Our target was aminoglycoside 6'-N-acetyltransferase I from Bacilli, an enzyme that inactivates aminoglycoside antibiotics by acetylating them.

The target sequence, possibly a single domain: MEKITCTTWNNHYLDEAIQLYLDVFTKDPWNDDITYDDITSYFERLLHMNTFEGYIALSESGALLAVSVGFIRPWYKGIEYHLDSFYMASDYQGKGVGTVFLNAIKKALCQKNIPSIVLDTDMGYPAEYFYRKNGFEQSENGVTLYGSTKNPS

We started from this 64-residue minibinder: RHKIDAEALKRALLEFFGVDSEDSEFVDKVMELWRNGEFEELEEYIANSDYDVDIDDFAEEYLN

Modelled complex:
């Protein structure tokens, strides 16, 4: 496998990360209806979080291959990296880059004394399988609940 | 967050395994096991087949 460089997020790569996001998710099989401005706003909201945490992978030529962005959850019993997005260039998908990158992220977090990663993914889709193969497990006693704010009565 | 529809997943799996859509029984079972989260059974089903593929490579194409 080609040598890749995994490092912490640097704002120098912001525009490239936004474009990569669009290149990935507006095409098959996702075909999301999103614009550059949508993704710019998403990244800006993340970057304004006090505990923003991100990582990138670069090719030997310096091209952006992969991005993970999220934040450190503040709770005193569960200091965790919440992985909010994880994506990679189509030319590098299916070549082991995702695993190498995830392992580099785990190493960096471990060095910061952040012992775990939490994420949300859809049950029964390929991403769940990928994460489970890489040591992720479903929460034993947790659920994710959704409530609307529109009808407070 | 990002969803893949079932027809897109089936097309991708047919292409990955090199299977005609008219002879899709193997892929239909793979999809069933995958969609139900039966990943150990999925791996066993593929391992006991004549197909020599690495499903980990397929999964890596669909990260989100």
């Amino acid at each position: 496998m080609e040598k890749i460089t995994c490092t912490t997020w640097n704002n120098h790569y912001l525009d490239e990360a936004i474009q990569l996001y669009l290149d990935v998710f507006t095409k098959d099989p996702w075909n999301d209806d999103i614009t550059y401005d949508d993704i710019t706003s998403y990244f800006e909201r993340l970057l304004h979080m006090n505990t923003f945490e991100g990582y990138i992978a670069l090719s030997e030529s310096g091209a952006l291959l992969a991005v993970s962005v999220g934040f450190i959850r503040p709770w005193y019993k569960g200091i965790e990296y919440h992985l909010d997005s994880f994506y990679m260039a189509s030319d590098y998908q299916g070549k082991g880059v995702g695993t190498v990158f995830l392992n580099a992220i785990k190493k960096a977090l471990c060095q910061k004394n952040i012992p775990s990663i939490v994420l949300d993914t859809d049950m029964g889709y390929p991403a769940e399988y990928f994460y489970r193969k890489n040591g992720f497990e479903q929460s034993e006693n947790g659920v994710t609940l959704y409530g609307s704010t529109k009808n407070p009565s | 967050r990002h969803k893949i529809d079932a027809e897109a997943l089936k097309r991708a799996l047919l292409e990955f395994f090199g299977v005609d859509s008219e002879d899709s029984e193997f892929v239909d079972k793979v999809m069933e096991l995958w969609r139900n989260g039966e990943f150990e059974e999925l791996e066993e089903y593929i391992a006991n087949s004549d197909y020599d593929v690495d499903i980990d490579d397929f999964a890596e194409e669909y990260l989100n």

The site spanned the target's loop around Pro29 and Trp30, its glycine-rich stretch from Gln93 to Thr99, and the loop and helix from Asp120 to Lys133. Every structure and outcome here is a model's prediction, untested by experiment. A script chose the replacements, and each design was compared with the baseline, the best design up to that point.

## Design 1: K3H and R35V

The binder's Lys3 grazed the target's Pro29, Trp30 and Asp122, while its Arg35 hydrogen-bonded to and lay against target Tyr125. Predicted binding deteriorated versus the baseline. No reliable pose emerged, so the contacts could not say why.

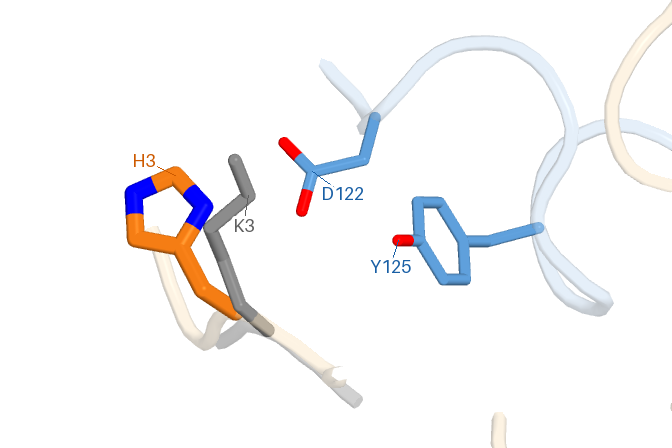
K3H is shown near target Asp122 and Tyr125, with the old side chain gray, the new one orange and target residues blue. In every panel, a dashed line is a polar contact in that particular model; a bond that most other predictions lack is treated as absent in the text.

## Design 2: R35I and Y62R

Alongside Arg35, this design replaced the binder's Tyr62, which rested on target Pro29, Trp30 and Pro126. The pair was computed to be unfavorable for binding. Again the pose was uncertain, though a charged arginine may have been poorly suited to those nonpolar rings.

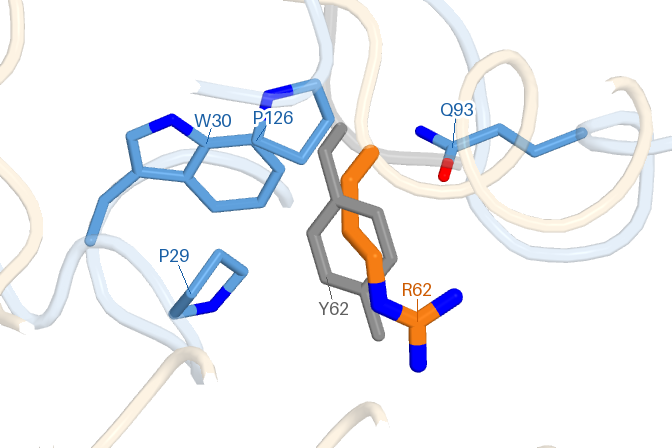
Y62R is shown with target Pro29, Trp30 and Pro126.

## Design 3: R35K, F39Y and E60D

Besides Arg35, two binder residues changed. Phe39 touched target Glu128, Tyr129 and Arg132, and Glu60 hydrogen-bonded to the target's glycine-rich backbone and Thr99. In our computational screen, the combination was predicted to weaken binding. Lysine and aspartate kept the charges but shortened the reach; without a dependable pose, that explanation remained a guess.

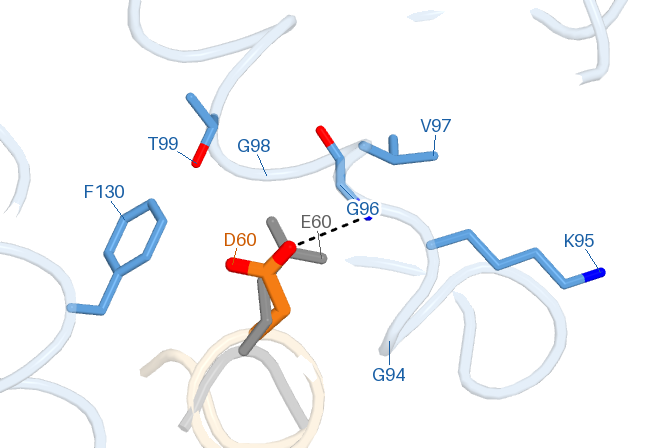
E60D is shown beside target residues Gly94 to Thr99.

## Design 4: A12L and E61S

The binder's Ala12 had no steady contact, and its Glu61 leaned on target Gln93. With these replacements, the binder was predicted to engage the target more readily, and this became the baseline.

Leu12 reached target Pro29, and Ser61 formed a backbone hydrogen bond with target Gln93. The larger leucine plausibly buried more nonpolar surface, but either replacement could have contributed.

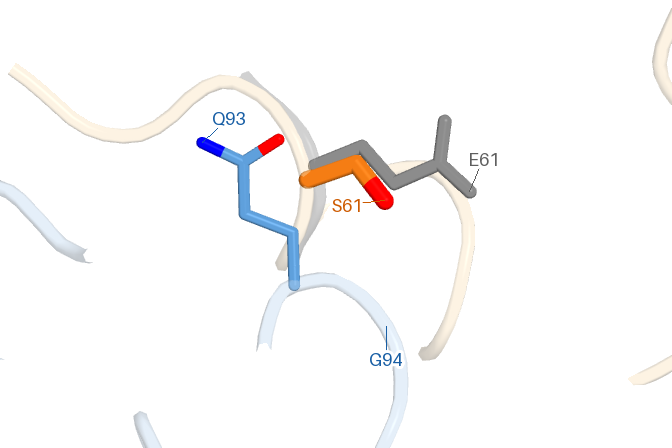
E61S is shown with target Gln93 and Gly94.

## Design 5: W34L and F39Y

The binder's Trp34 covered target Gly124, Tyr125, Pro126 and Tyr129 and hydrogen-bonded to the Tyr125 backbone. Its Phe39 still lay on target Glu128, Tyr129 and Arg132. Given both replacements, the model expected essentially unaltered binding, and the baseline stayed.

Leu34 kept only target Tyr129, and Tyr39 lost target Glu128. New contacts, from binder Leu42 to target Tyr129 and binder Asn64 to target Thr121, may have compensated.

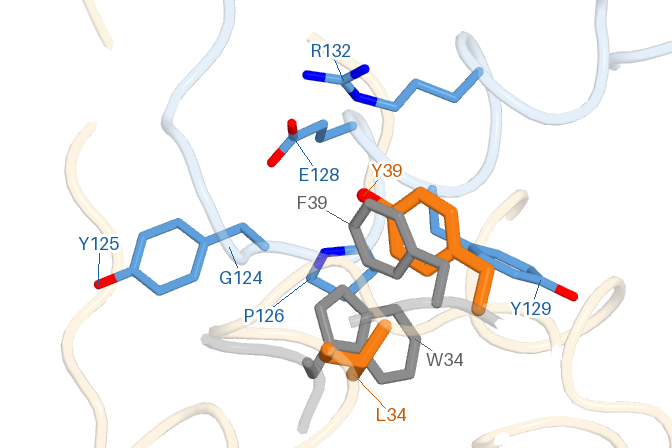
W34L and F39Y are shown with target Tyr125, Pro126, Tyr129 and Arg132.

## Design 6: I4P, A6N and D56N

In the binder, Ile4 touched target Pro29, Trp30, Tyr125 and Pro126, Ala6 brushed target Tyr125, and Asp56 bonded to target Tyr129 and Lys133. Predicted binding improved over the baseline, and all three replacements were carried forward.

Pro4 retained most of the packing, Asn6 hydrogen-bonded to target Tyr125, and Asn56 simply rested on target Tyr129. Binder Asp5 also gained a backbone hydrogen bond with target Pro29. Proline may have stiffened the loop in a useful shape.

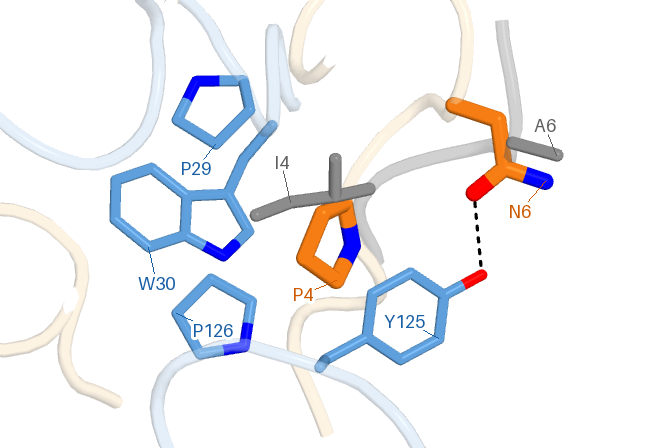
I4P and A6N are shown with target Pro29, Trp30 and Tyr125.

## Design 7: R35V and N64E

The binder's Arg35 now lay on target Tyr125 and hydrogen-bonded to the target's backbone at Met123 and Gly124. Its Asn64 contacted target Phe25, Phe86 and Tyr131. The replacements were modelled as unfavorable for binding.

Glu64 traded the bond to target Tyr131 for one to Thr121, while Val35 scarcely reached target Gly124. Losing arginine's long, hydrogen-bonding side chain was a likely cost.

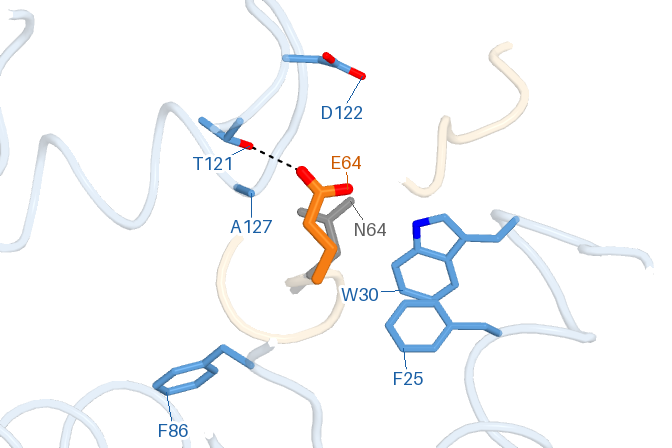
N64E is shown with target Phe25, Phe86 and Thr121.

## Design 8: D57V and E60M

The binder's Asp57 had no steady partner, whereas its Glu60 hydrogen-bonded to target Gly96, Gly98 and Thr99. Our screen predicted that this pair would weaken binding.

Val57 touched target Gly94, and Met60 kept the packing but none of the hydrogen bonds. Backbone amides in glycine-rich loops often cradle a negative group, which methionine could not supply.

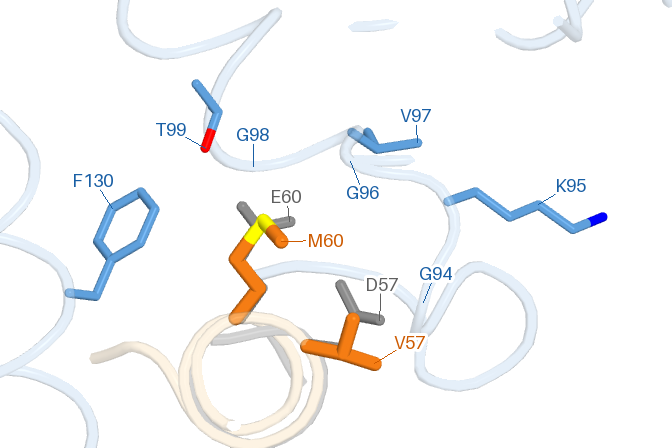
E60M and D57V are shown beside target residues Gly94 to Thr99.

## Design 9: F39W, I55L and D57P

The binder's Phe39 and Ile55 both sat on target Tyr129, and its Asp57 remained free. With the three replacements, the binder was expected to bind less readily.

Trp39 and Leu55 kept their predecessors' partners, and Pro57 reached target Gly94. Contacts explained little, although binder Asn56 lost target Tyr129, and proline could have strained its helix.

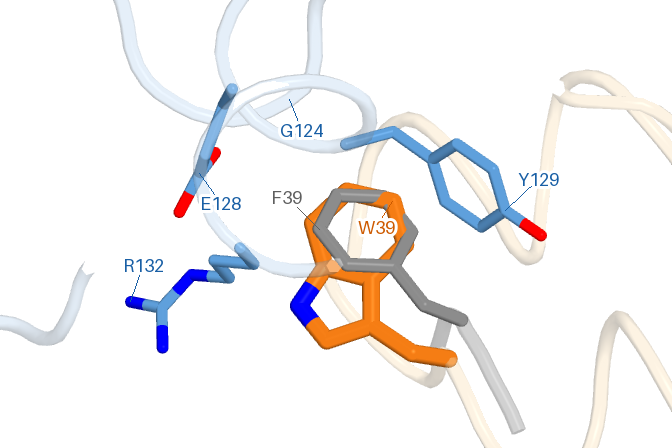
F39W is shown with target Glu128, Tyr129 and Arg132.

## Design 10: L9N and Y62F

The binder's Leu9 nestled against target Pro29, Tyr125 and Pro126, and its Tyr62 against target Pro29 and Trp30. Here the model expected greatly diminished binding.

Phe62 held its contacts and added target Pro126, but Asn9 only skimmed target Pro29. Putting a polar amide among those rings was probably the larger problem, though the two effects were not separated.

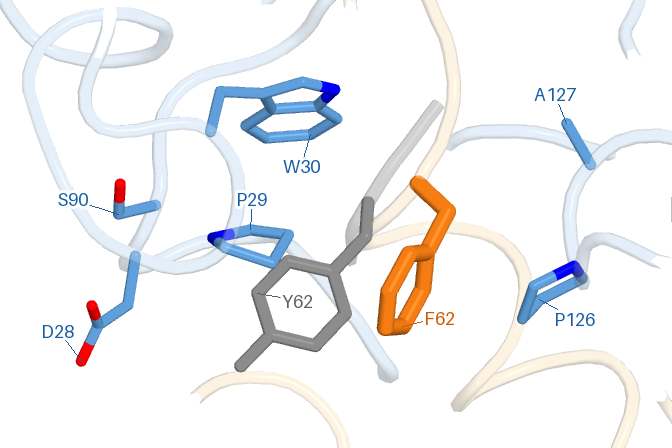
Y62F is shown with target Pro29, Trp30 and Pro126.

## Design 11: K3I and F39Y

The binder's Lys3 now lay on target Tyr125, and its Phe39 on target Glu128, Tyr129 and Arg132. Computed binding improved, giving us a new baseline.

Ile3 packed against target Asp122 and Tyr125, while Tyr39 added hydrogen bonds to target Glu128 and the Gly124 backbone. Both looked useful, but F39Y had appeared twice before without a gain, so any benefit probably depended on its surroundings.

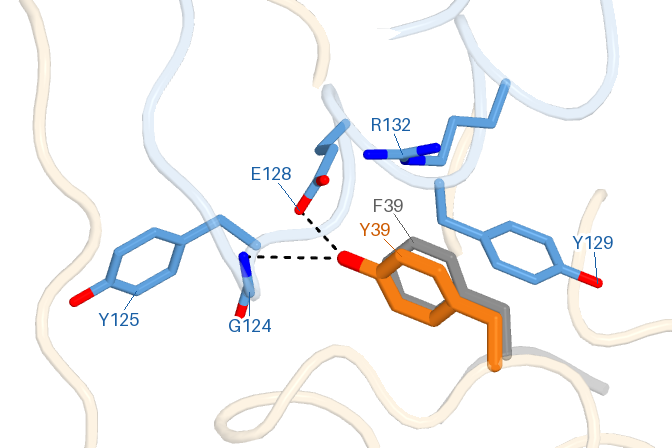
F39Y is shown with target Gly124, Glu128, Tyr129 and Arg132.

## Design 12: R1K, R35G and I55R

The binder's Arg1 lay along target Asp120 to Asp122, forming a salt bridge with Asp122. Its Arg35 bonded to target Met123 through Tyr125, and its Ile55 touched target Tyr129. The combination was predicted to be highly unfavorable for binding.

No trustworthy pose was found. Glycine removed a whole side chain and may have loosened its helix, but blame could not be assigned.

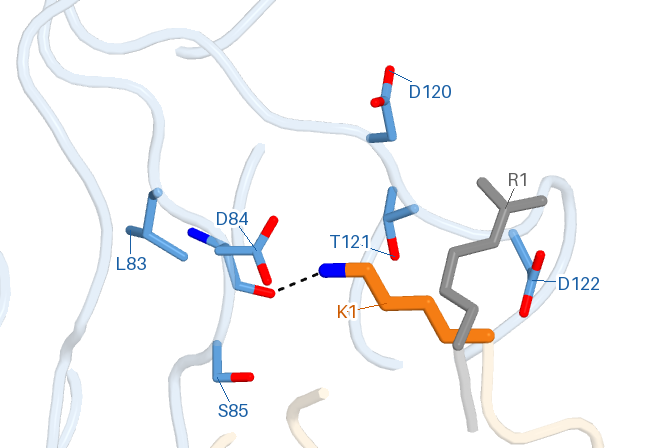
R1K is shown with target Asp120, Thr121 and Asp122.

## Design 13: R1M and R11T

These binder arginines formed salt bridges, Arg1 with target Asp122 and Arg11 with target Asp28. In our screen, replacing them was predicted to weaken binding.

Met1 preserved the packing without the charge, and Thr11 made no steady contact. The target's acidic residues apparently favored positive partners.

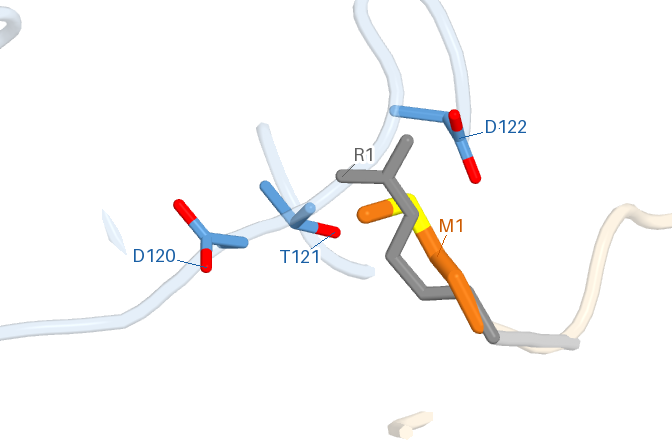
R1M is shown with target Asp120, Thr121 and Asp122.

## Design 14: A59L and Y62V

The binder's Ala59 sat against target Pro126, Tyr129 and Phe130, and its Tyr62 against target Pro29, Trp30 and Pro126. The altered binder was predicted to bind less readily.

Both new residues kept those partners, yet binder Trp34 lost target Gly124 and Tyr125. The changes in bulk may have shifted how the binder sat.

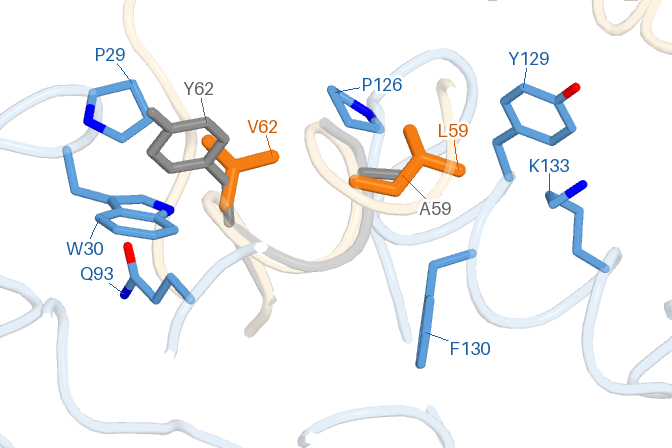
Y62V and A59L are shown with target Pro29, Trp30, Pro126, Tyr129 and Phe130.

## Design 15: D5Y and A8V

The binder's Asp5 shared a backbone hydrogen bond with target Pro29, and its Ala8 fitted against target Asp28 and Pro29. Given these replacements, the model expected sharply diminished binding.

Both new side chains landed on target Tyr125, and binder His2 lost target Tyr21. Extra bulk seemed to have displaced this end of the binder.

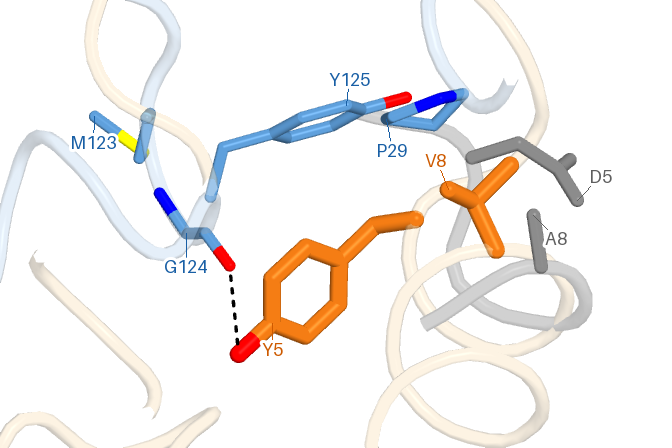
D5Y and A8V are shown with target Pro29, Gly124 and Tyr125, the old binder laid onto the new pose.

## Design 16: N56D and L63A

The binder's Asn56 rested on target Tyr129, and its Leu63 on target Phe86 and Phe130. Predicted binding improved over the baseline, and both replacements were kept.

The restored Asp56 regained its hydrogen bond to target Tyr129 and salt bridge with Lys133. Ala63 kept only target Phe130, while binder Asn64 reached target Trp30. The charge pair plausibly helped, suggesting that design 6 had gained through its other replacements.

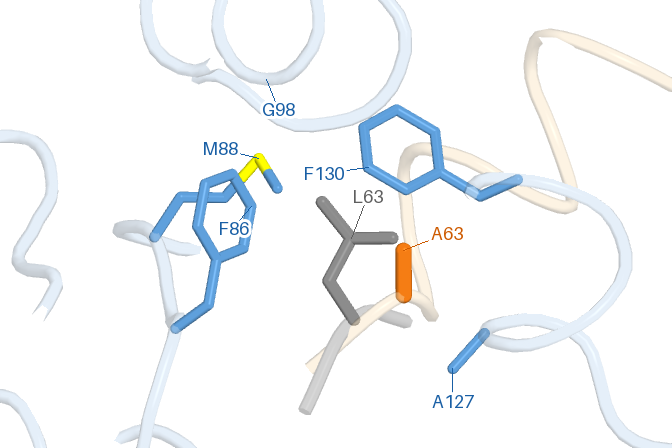
L63A is shown with target Phe86 and Phe130.

## Design 17: R1L and L12D

The binder's Arg1 paired with target Asp122, and its Leu12 covered target Asp28 and Pro29. These replacements were computed to be strongly unfavorable for binding.

Leu1 packed without a salt bridge, and Asp12 hardly met target Pro29. Besides giving up nonpolar contact, aspartate may have been repelled by target Asp28.

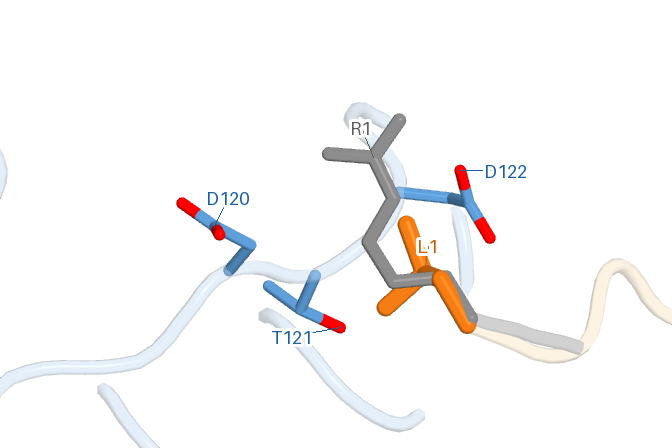
R1L is shown with target Asp120, Thr121 and Asp122.

## Design 18: A8L and F58Y

The binder's Ala8 lay against target Asp28 and Pro29, while its Phe58 just brushed target Pro126. Our screen predicted much weaker binding.

The pose could not be established. Crowding at position 8 would fit the earlier valine result, though neither replacement was tried alone.

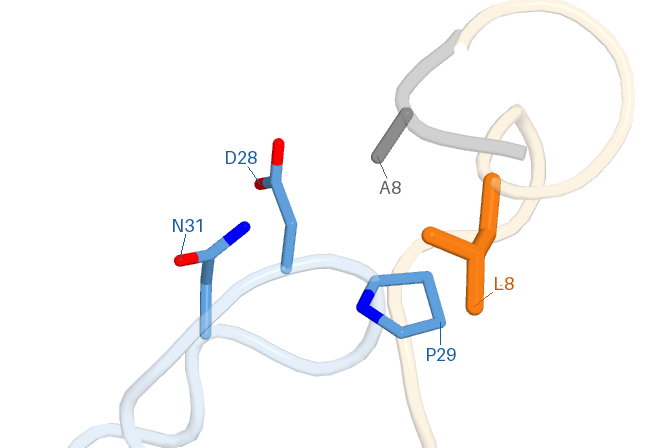
A8L is shown with target Asp28, Pro29 and Asn31, the variant laid onto the earlier design's pose.

## Design 19: R1L and E60R

The binder's Arg1 still paired with target Asp122, and its Glu60 still bonded to target Gly96, Gly98 and Thr99. With both replaced, the binder was expected to bind far less readily.

Leu1 lost the salt bridge, and Arg60 touched only target Phe130. A positive charge was presumably a poor match for the loop's backbone amides.

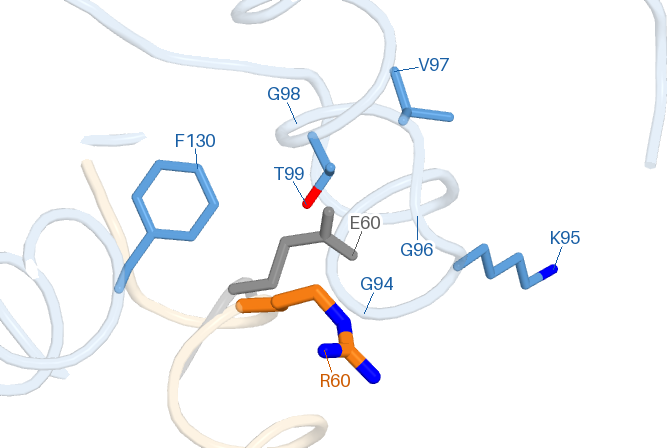
E60R is shown with target residues Gly94 to Thr99 and Phe130.

## What the target wanted

Design 16 was the best overall, with a confidently modelled interface and far better predicted binding than the start. It carried K3I, I4P, A6N, A12L, F39Y, E61S and L63A.

Its sequence: RHIPDNEALKRLLLEFFGVDSEDSEFVDKVMELWRNGEYEELEEYIANSDYDVDIDDFAESYAN

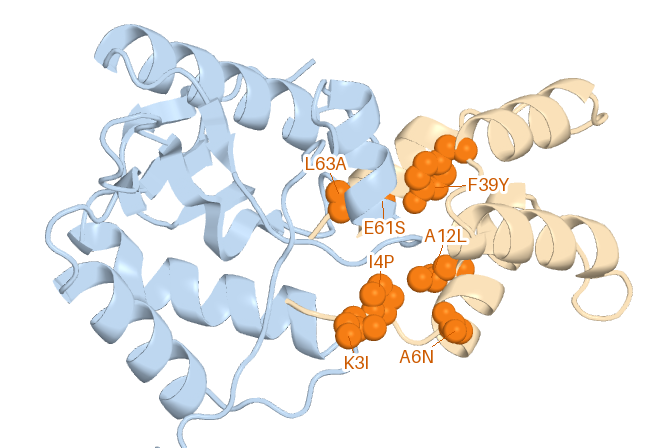
The final complex is shown with the target pale blue, the binder pale orange and side chains that differ from the start as orange spheres.

Because replacements always came in groups, the lessons for single positions were inferences. Around the target's Pro29, Trp30, Tyr125 and Pro126, the predictions favored a close nonpolar fit from the binder: isoleucine at 3, proline at 4, a small alanine at 8, leucines at 9 and 12, and tyrosine at 62. The binder's His2, never varied, contacted target Tyr21 and Asp32. Its Trp34 and Tyr39 lay against the target's Gly124 to Arg132 stretch, although leucine at 34 was tolerated in one combination.

The predictions also favored specific polar partners on the binder: glutamate at 60 for the target's glycine-rich loop, arginine at 35 for its Met123 to Tyr125, arginines at 1 and 11 for its Asp122 and Asp28, and probably aspartate at 56 for its Lys133. They argued against extra bulk at binder position 8, polar residues at 9 and 12, and replacing Arg1, Arg35 or Glu60, even with a residue of the same charge.